# Tuning a minibinder against a Chloroflexota protein, one side chain at a time

The target is a pyridoxamine 5'-phosphate oxidase N-terminal domain-containing protein from unclassified Chloroflexota.

Target sequence: MPALPCDPAGATLSTAQRRFLVDARRAILATIDDRGWPRPVPICYVLLGEDRPVLWTPIDEKPKRVHDPMHLARIRDISSRPAVAVLVDRWSEDWSELAWLRLHGRARVLPQPAGDVLEALRDKYSQYREHRLEARPIIRIELERVTSWGRLA

Starting minibinder sequence: SKEELKKAEKKFEKYMREIFKFEEEYEEEGDDEISEELLKLIVMAYHMRYEGKIFEILDIIKEIIEALKNRDIEKLKKLIKEFKEKVKKLQQ

Co-folded model of the target and the binder:
């Protein structure tokens, strides 16, 4: 059996890693489907907690546009296979400015967000003040491993 | 048995797809309350499946689907409440 990530109590983020993650506005969440394939999707998110950081991302936030089968897919993927990855990067044509940060963690879908999570989301993304997040599912991701590269600051 | 579990998991997945379809219909019709309750039901049902408790919830999920098909809102609300109470008991 391959070894699991080394710290089940959570990953420690350096100051630079935390700042890079907190300042970024978009990340890619990869879940594992029932065939074992990665399923990457863009997400908005907030990071909460100092010593045990937890990443939060809503599932259902734009119902008007299209029937979105990805809502059910994310619930199914995570419920069966909670191992997930999150990638944040900075692109620049000045390659000395390139950076990325990758998280490995375990996710759980909760039926609705707690009030402090909702406030944090709305503080970071003012658009969420016009969305009905209070009674809709949210993904909670415990960080287990962090890898980064490049100019995080 | 393993055969029974596989059949129950297939039925569970079918039921989740049916409930999600109704959730989308209620959302499109502007009934946010029912749409939101159906989403919560799906999340709770998947938690029970992950905990190995599919057999305890399949019958009530089927009743919920029948209420949805019949547009019997009063029965639907009663069944959702019953489902929530059952899940609470199963989780301690």
């Amino acid at each position: 059996m391959p070894a699991l990530p080394c710290d089940p109590a959570g990953a420690t983020l350096s100051t630079a890693q935390r700042r890079f993650l907190v300042d970024a506005r978009r990340a890619i969440l990869a879940t594992i489907d029932d065939r074992g394939w990665p399923r990457p999707v863009p997400i908005c998110y907030v990071l909460l907690g100092e010593d045990r950081p937890v990443l939060w991302t809503p599932i259902d936030e734009k119902p008007k546009r299209v029937h979105d089968p990805m809502h059910l897919a994310r619930i199914r993927d995570i419920s069966s296979r909670p191992a997930v990855a999150v990638l944040v990067d900075r692109w620049s044509e000045d390659w000395s400015e390139l950076a990325w940060l990758r998280l490995h963690g375990r996710a759980r879908v909760l039926p609705q967000p707690a009030g402090d999570v909702l406030e944090a989301l709305r503080d970071k993304y003012s658009q969420y003040r016009e969305h009905r997040l209070e009674a809709r599912p949210i993904i909670r991701i415990e960080l287990e491993r962090v890898t980064s590269w490049g100019r995080l600051a | 048995s393993k055969e029974e579990l596989k059949k129950a998991e297939k039925k569970f997945e079918k039921y989740m797809r049916e409930i999600f379809k109704f959730e989308e219909e209620y959302e499109e019709e502007g009934d946010d309350e029912i749409s939101e309750e159906l989403l919560k039901l799906i999340v709770m049902a998947y938690h029970m499946r992950y905990e190995g408790k599919i057999f305890e919830i399949l019958d009530i999920i089927k009743e919920i689907i029948e209420a949805l098909k019949n547009r019997d809102i009063e029965k639907l609300k009663k069944l959702i409440k019953e489902f929530k109470e059952k899940v609470k008991k199963l989780q301690q």

All structures and binding effects here are predicted by computation, not measured in a laboratory.

## 1. Glutamine at position 13

How does binding shift, if at all, with E13Q? It is predicted to stay about level, so the starting design remains the reference, meaning the best design so far.

On the binder's first helix, Glu13 forms a salt bridge with the target's Arg76. Glutamine has a similar shape but no charge, and it only grazes that arginine. The binder's Phe20 also loses contact with target His67, and its Glu23 loses a salt bridge to target Arg136. These interactions seem to contribute little in the starting pose.

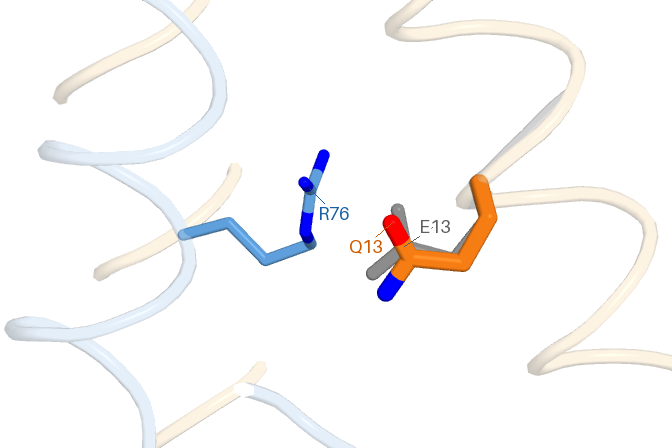
E13Q beside the target's Arg76, with the old side chain in gray, the new one in orange and the target residue in blue. Here and below, any dashes link polar atoms that lie close in one sampled model; a bond that most other predictions lack is treated as absent in the text.

## 2. Asparagine at position 13

What happens to binding in the E13N candidate? It is expected to stay put, and the reference does not change.

Asparagine is shorter than glutamine and finds no lasting partner on the target. The same contacts of binder Phe20 and Glu23 disappear again. With both neutral replacements tolerated, the bridge from position 13 to target Arg76 looks dispensable.

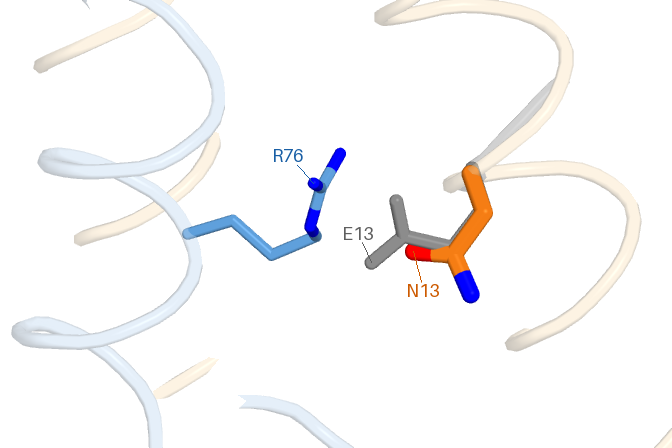
E13N, shown with the target's Arg76.

## 3. Tryptophan at position 36

Would E36W tighten or loosen the grip on the target? Neither, according to the prediction, so the mutation is left behind.

On the binder's second helix, Glu36 pairs with the target's Arg132 and Arg136. Tryptophan gives up those salt bridges, keeps the packing against target Ala135 and Arg136, and reaches Pro111 and Gln112 in another loop. Meanwhile, binder Phe20 loses its packing, and Glu24 its hydrogen bond, with target His67. The broad ring may roughly repay what is lost.

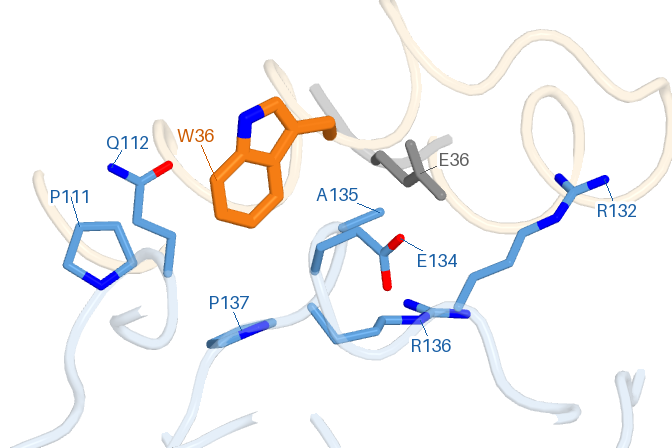
E36W among the target's Pro111, Gln112, Arg132, Ala135 and Arg136.

## 4. Glutamate at position 20

True or false: does F20E strengthen binding? True, predicted binding improves, and this candidate becomes the reference.

Phe20, on the binder's first helix, rests against the target's His67 and His71. Glutamate instead lies against target Leu72 and forms a salt bridge with Arg76, and the binder's pose shifts. Its Arg17 now pairs with target Asp34 and leans on Arg76, while its Glu23 hydrogen bonds to target His71.

In exchange, binder Glu13, Glu23 and Glu24 give up their polar links to target Arg76, Arg136 and His67, respectively. The gain plausibly comes from the new charge pair together with the rearrangement around it.

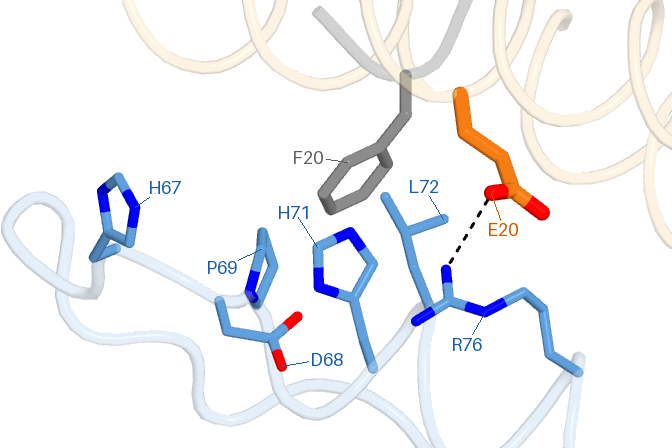
F20E with the target's His67, His71, Leu72 and Arg76.

## 5. Asparagine at position 27

Does binding rise after E27N? No, it stays flat in the model, and the reference keeps Glu27.

In the shifted pose, this first-helix glutamate hydrogen bonds to the target's His71. The shorter, neutral asparagine merely brushes target Glu61, Lys64 and His71, while binder Glu36 gains packing against target Arg136. Either the hydrogen bond is worth little, as is common where water competes, or the added packing offsets its loss.

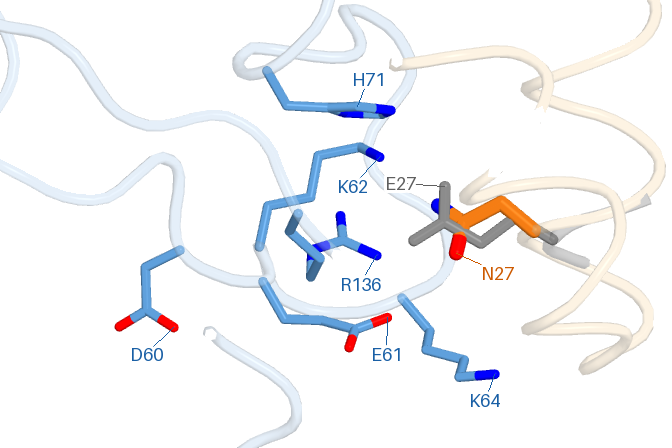
E27N near the target's Glu61, Lys64 and His71.

## 6. Leucine at position 42

Could I42L cost the binder some of its grip? No, the modelled grip tightens, and I42L joins F20E in the reference.

Ile42, on the binder's second helix, only skims the target's Leu72 and Ile75, and leucine only skims Leu72. These direct contacts do not explain the gain. Elsewhere, binder Glu36 settles against target Arg136, and binder Lys40 against target Pro111. Leucine branches farther from the backbone and generally suits helices better, so it may help this helix seat itself.

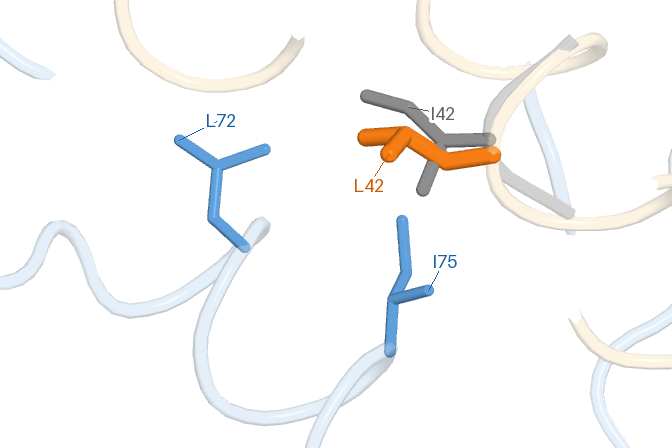
I42L alongside the target's Leu72 and Ile75.

## 7. Glycine at position 17

Which way, if any, does binding move with R17G? The prediction moves downward, so Arg17 stays.

This first-helix arginine forms a salt bridge with the target's Asp34 and lies against its Arg76, despite their shared positive charge. Glycine has no side chain and keeps no stable contact. Relieving the repulsion apparently fails to make up for the lost interactions, and glycine's flexibility may also destabilize the helix.

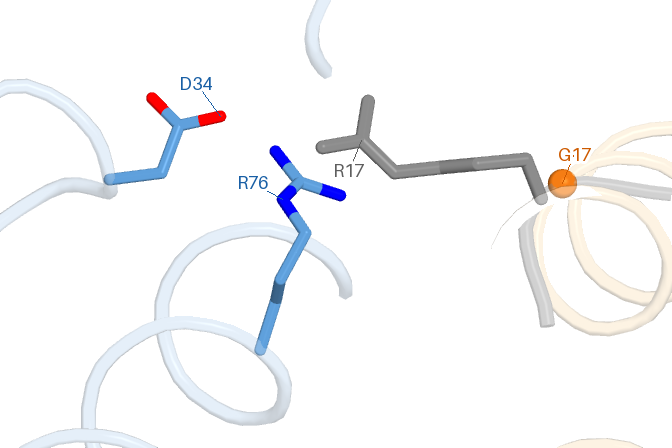
R17G with the target's Asp34 and Arg76.

## 8. Histidine at position 46

What does Y46H do to binding? Computed binding goes down, and the candidate is set aside.

From the binder's second helix, Tyr46 covers Ile75 and Ser79 on a target helix. Histidine keeps only the Ser79 contact. Although binder Asp32 gains packing against target Arg132, the smaller, more polar ring is probably a poor substitute for tyrosine next to a hydrophobic isoleucine.

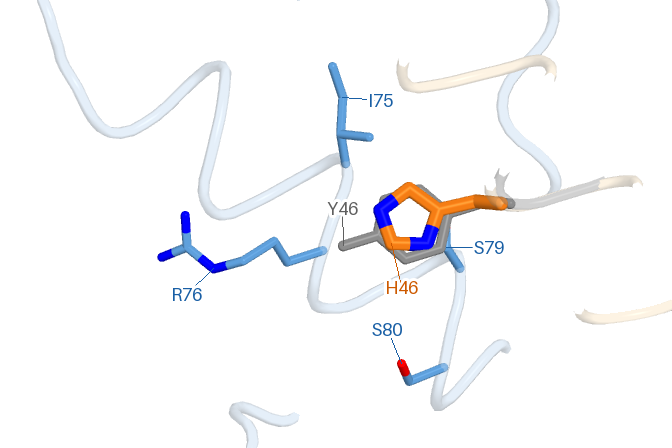
Y46H facing the target's Ile75, Arg76, Ser79 and Ser80.

## 9. Methionine at position 20

Would E20M make the grip tighter or looser? Far looser, the model predicts, so the reference retains Glu20.

Methionine still lies against the target's Leu72 and also touches Arg76, but it cannot form glutamate's salt bridge. Binder Arg17 comes away from Arg76 as well, and binder Arg49 loses its hydrogen bond to target Ser80. Filling the space seems insufficient here: the negative charge probably anchors the surrounding contacts.

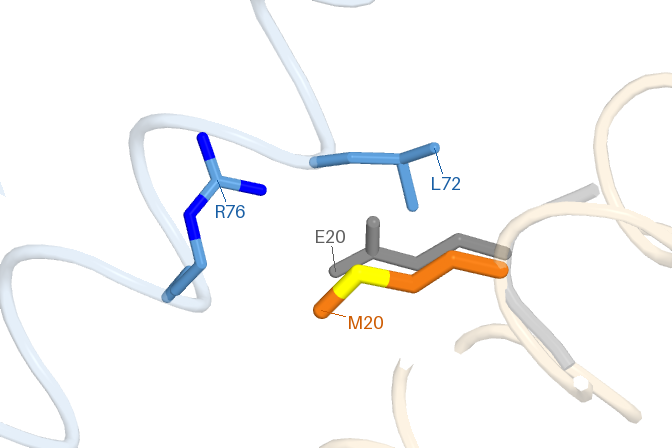
E20M next to the target's Leu72 and Arg76.

## 10. Arginine at position 20

Is it true that E20R strengthens binding? False; predicted binding gets much weaker, and the reference stands.

The mutation puts a long, positive side chain where the binder's Glu20 touches target Leu72 and pairs with the positive Arg76. No reliable pose emerges, so there are no new contacts to interpret. Repulsion is a reasonable guess, and together with the phenylalanine and methionine results it suggests that this position prefers an acid.

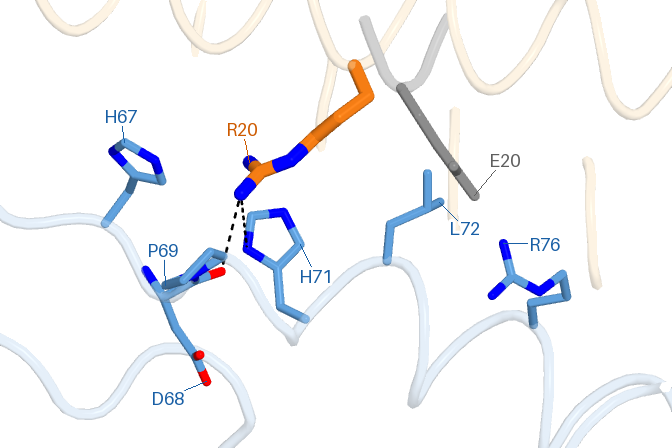
E20R, shown with the target's His67, His71, Leu72 and Arg76.

## 11. Valine at position 47

Does H47V raise binding? No, it is predicted to fall, and His47 is kept.

This second-helix histidine hydrogen bonds to the backbone of Val109, in a target strand. Valine is short and has no polar side-chain group, so only a glancing contact remains. Binder Glu36 and Lys40 also lose their packing against target Arg136 and Pro111. Binder Glu27 gains a salt bridge to target Lys62, and binder Leu39 reaches target Ile75, but these apparently cannot compensate.

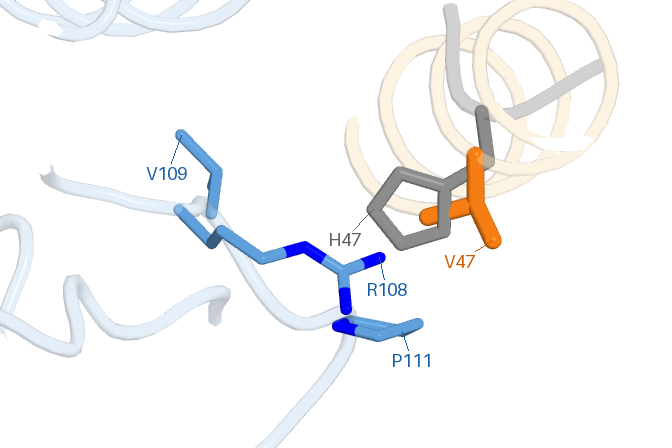
H47V beside the target's Arg108, Val109 and Pro111.

## 12. Isoleucine at position 43

Could V43I cost the binder some of its hold? Yes, the computed grip loosens, so the mutation is dropped.

Val43, on the binder's second helix, nestles among the target's Ile75, Val109, Leu110, Pro111 and Pro137. Isoleucine touches the same residues, yet binder Glu36 no longer rests on target Arg136, nor binder Lys40 on target Pro111. This hydrophobic pocket may already be full, so that even one extra carbon nudges the helix outward.

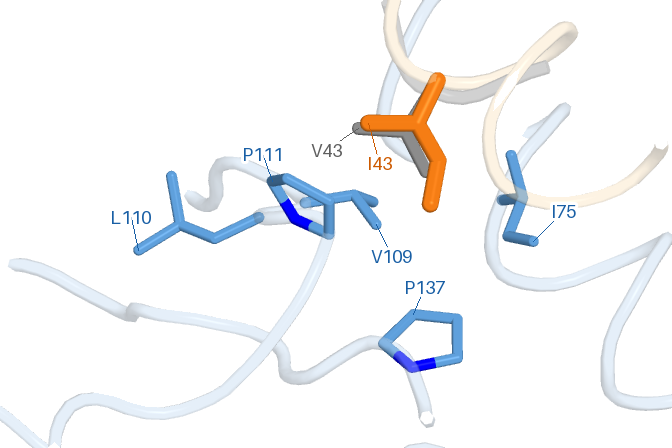
V43I surrounded by the target's Ile75, Val109, Leu110, Pro111 and Pro137.

## 13. Asparagine at position 50

How does binding respond, if at all, to Y50N? It shifts upward in the prediction, and the reference now carries F20E+I42L+Y50N.

Before the mutation, Tyr50 on the binder's second helix has no consistent contact with the target. Asparagine forms a hydrogen bond to the backbone of target Ser79. Its compact amide seems to have the right reach for a polar group that the bulky ring leaves unused.

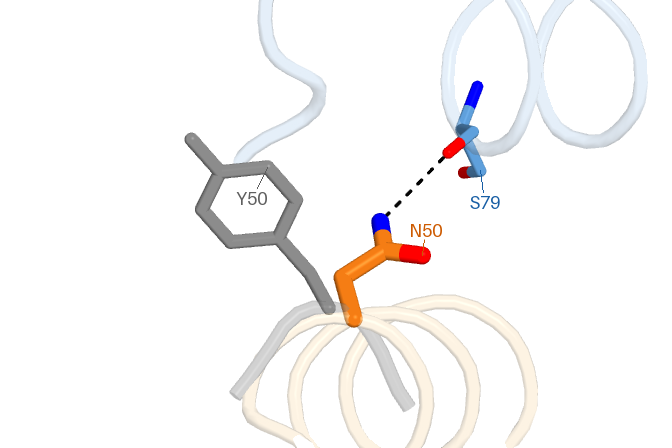
Y50N with the target's Ser79.

## 14. Methionine at position 43

What becomes of binding in the V43M candidate? It is expected to drop sharply, so Val43 remains.

Methionine keeps valine's contacts with target Val109, Leu110 and Pro111 but loses Ile75 and Pro137. Binder His47 loses its backbone hydrogen bond to target Val109, and binder Lys40 leaves target Pro111, though binder Glu23 gains contact with target Leu72. As with isoleucine, a larger side chain appears to fit poorly and disturb its neighbors.

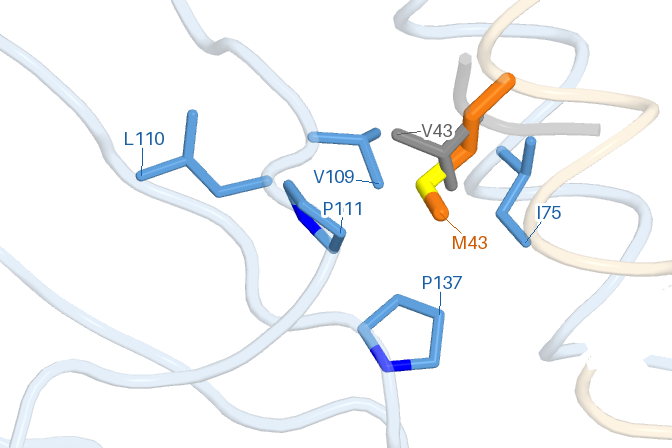
V43M amid the target's Ile75, Val109, Leu110, Pro111 and Pro137.

## 15. Phenylalanine at position 42

Does L42F tighten or loosen the hold on the target? It loosens the modelled hold greatly, and Leu42 stays in the reference.

Where leucine hardly reaches the target's Leu72, phenylalanine presses against both Leu72 and Ile75, and binder Leu39 also meets Leu72. However, binder Glu24, Lys40 and Val43 lose their packing against target Leu72, Pro111 and Leu110, respectively. The ring may act as a wedge, gaining local contact while unseating other parts of the interface.

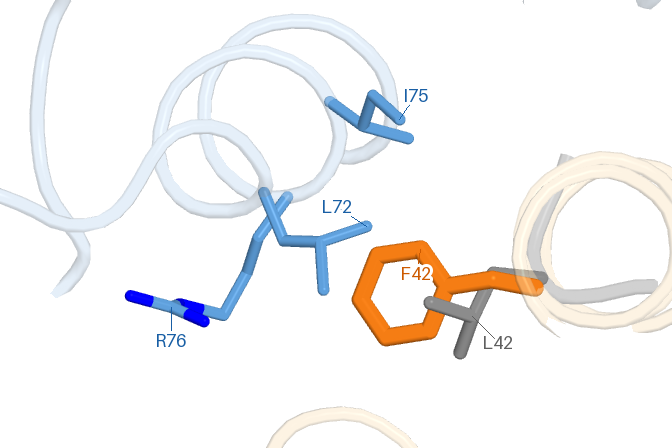
L42F near the target's Leu72, Ile75 and Arg76.

## 16. Leucine at position 46

True or false: does Y46L improve binding? False; predicted binding weakens, and the reference is unchanged.

The binder's Tyr46 now spans target Ile75, Arg76 and Ser79, whereas leucine reaches only Ser79. Binder Arg49 loses its hydrogen bond to target Ser80, while binder Asp32 gains contact with target Arg132. Since polar histidine and hydrophobic leucine both fall short, tyrosine's length and broad ring probably matter more than hydrophobicity alone.

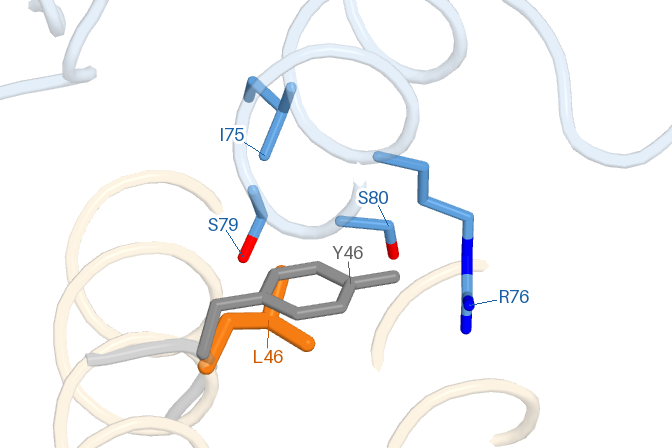
Y46L opposite the target's Ile75, Arg76, Ser79 and Ser80.

## The resulting design

The best candidate is F20E+I42L+Y50N. It is predicted to bind far better than the starting design, and its interface is modelled with confidence.

Final sequence: SKEELKKAEKKFEKYMREIEKFEEEYEEEGDDEISEELLKLLVMAYHMRNEGKIFEILDIIKEIIEALKNRDIEKLKKLIKEFKEKVKKLQQ

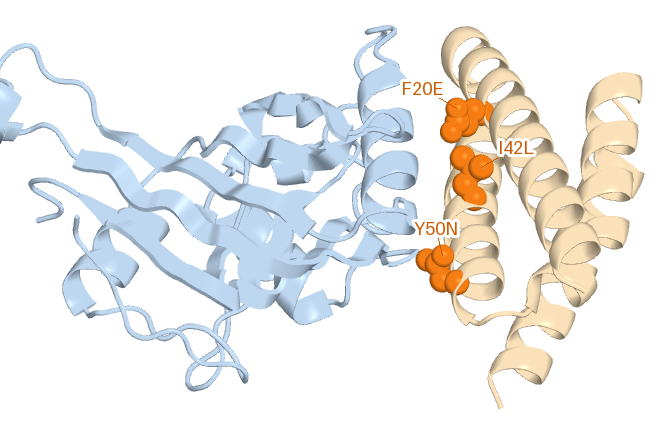
The final complex, with the target in pale blue, the binder in pale orange and the side chains of F20E+I42L+Y50N as orange spheres.

## What this target wants from a binder

On the binder's first helix, the predictions favor glutamate at position 20 to pair with target Arg76, supported by arginine at 17. On the second, they favor a small valine at 43 in the hydrophobic pocket, a broad tyrosine at 46 over target Ile75, and leucine at 42. Histidine at 47 and asparagine at 50 supply hydrogen bonds to the target's backbone at Val109 and Ser79.

Binder positions 13, 27 and 36 look more forgiving, at least in the backgrounds tried. The predictions argue against glycine at 17, smaller side chains at 46 and losing the hydrogen bond at 47. Above all, they disfavor giving up the negative charge at 20 or adding bulk at 42 and 43.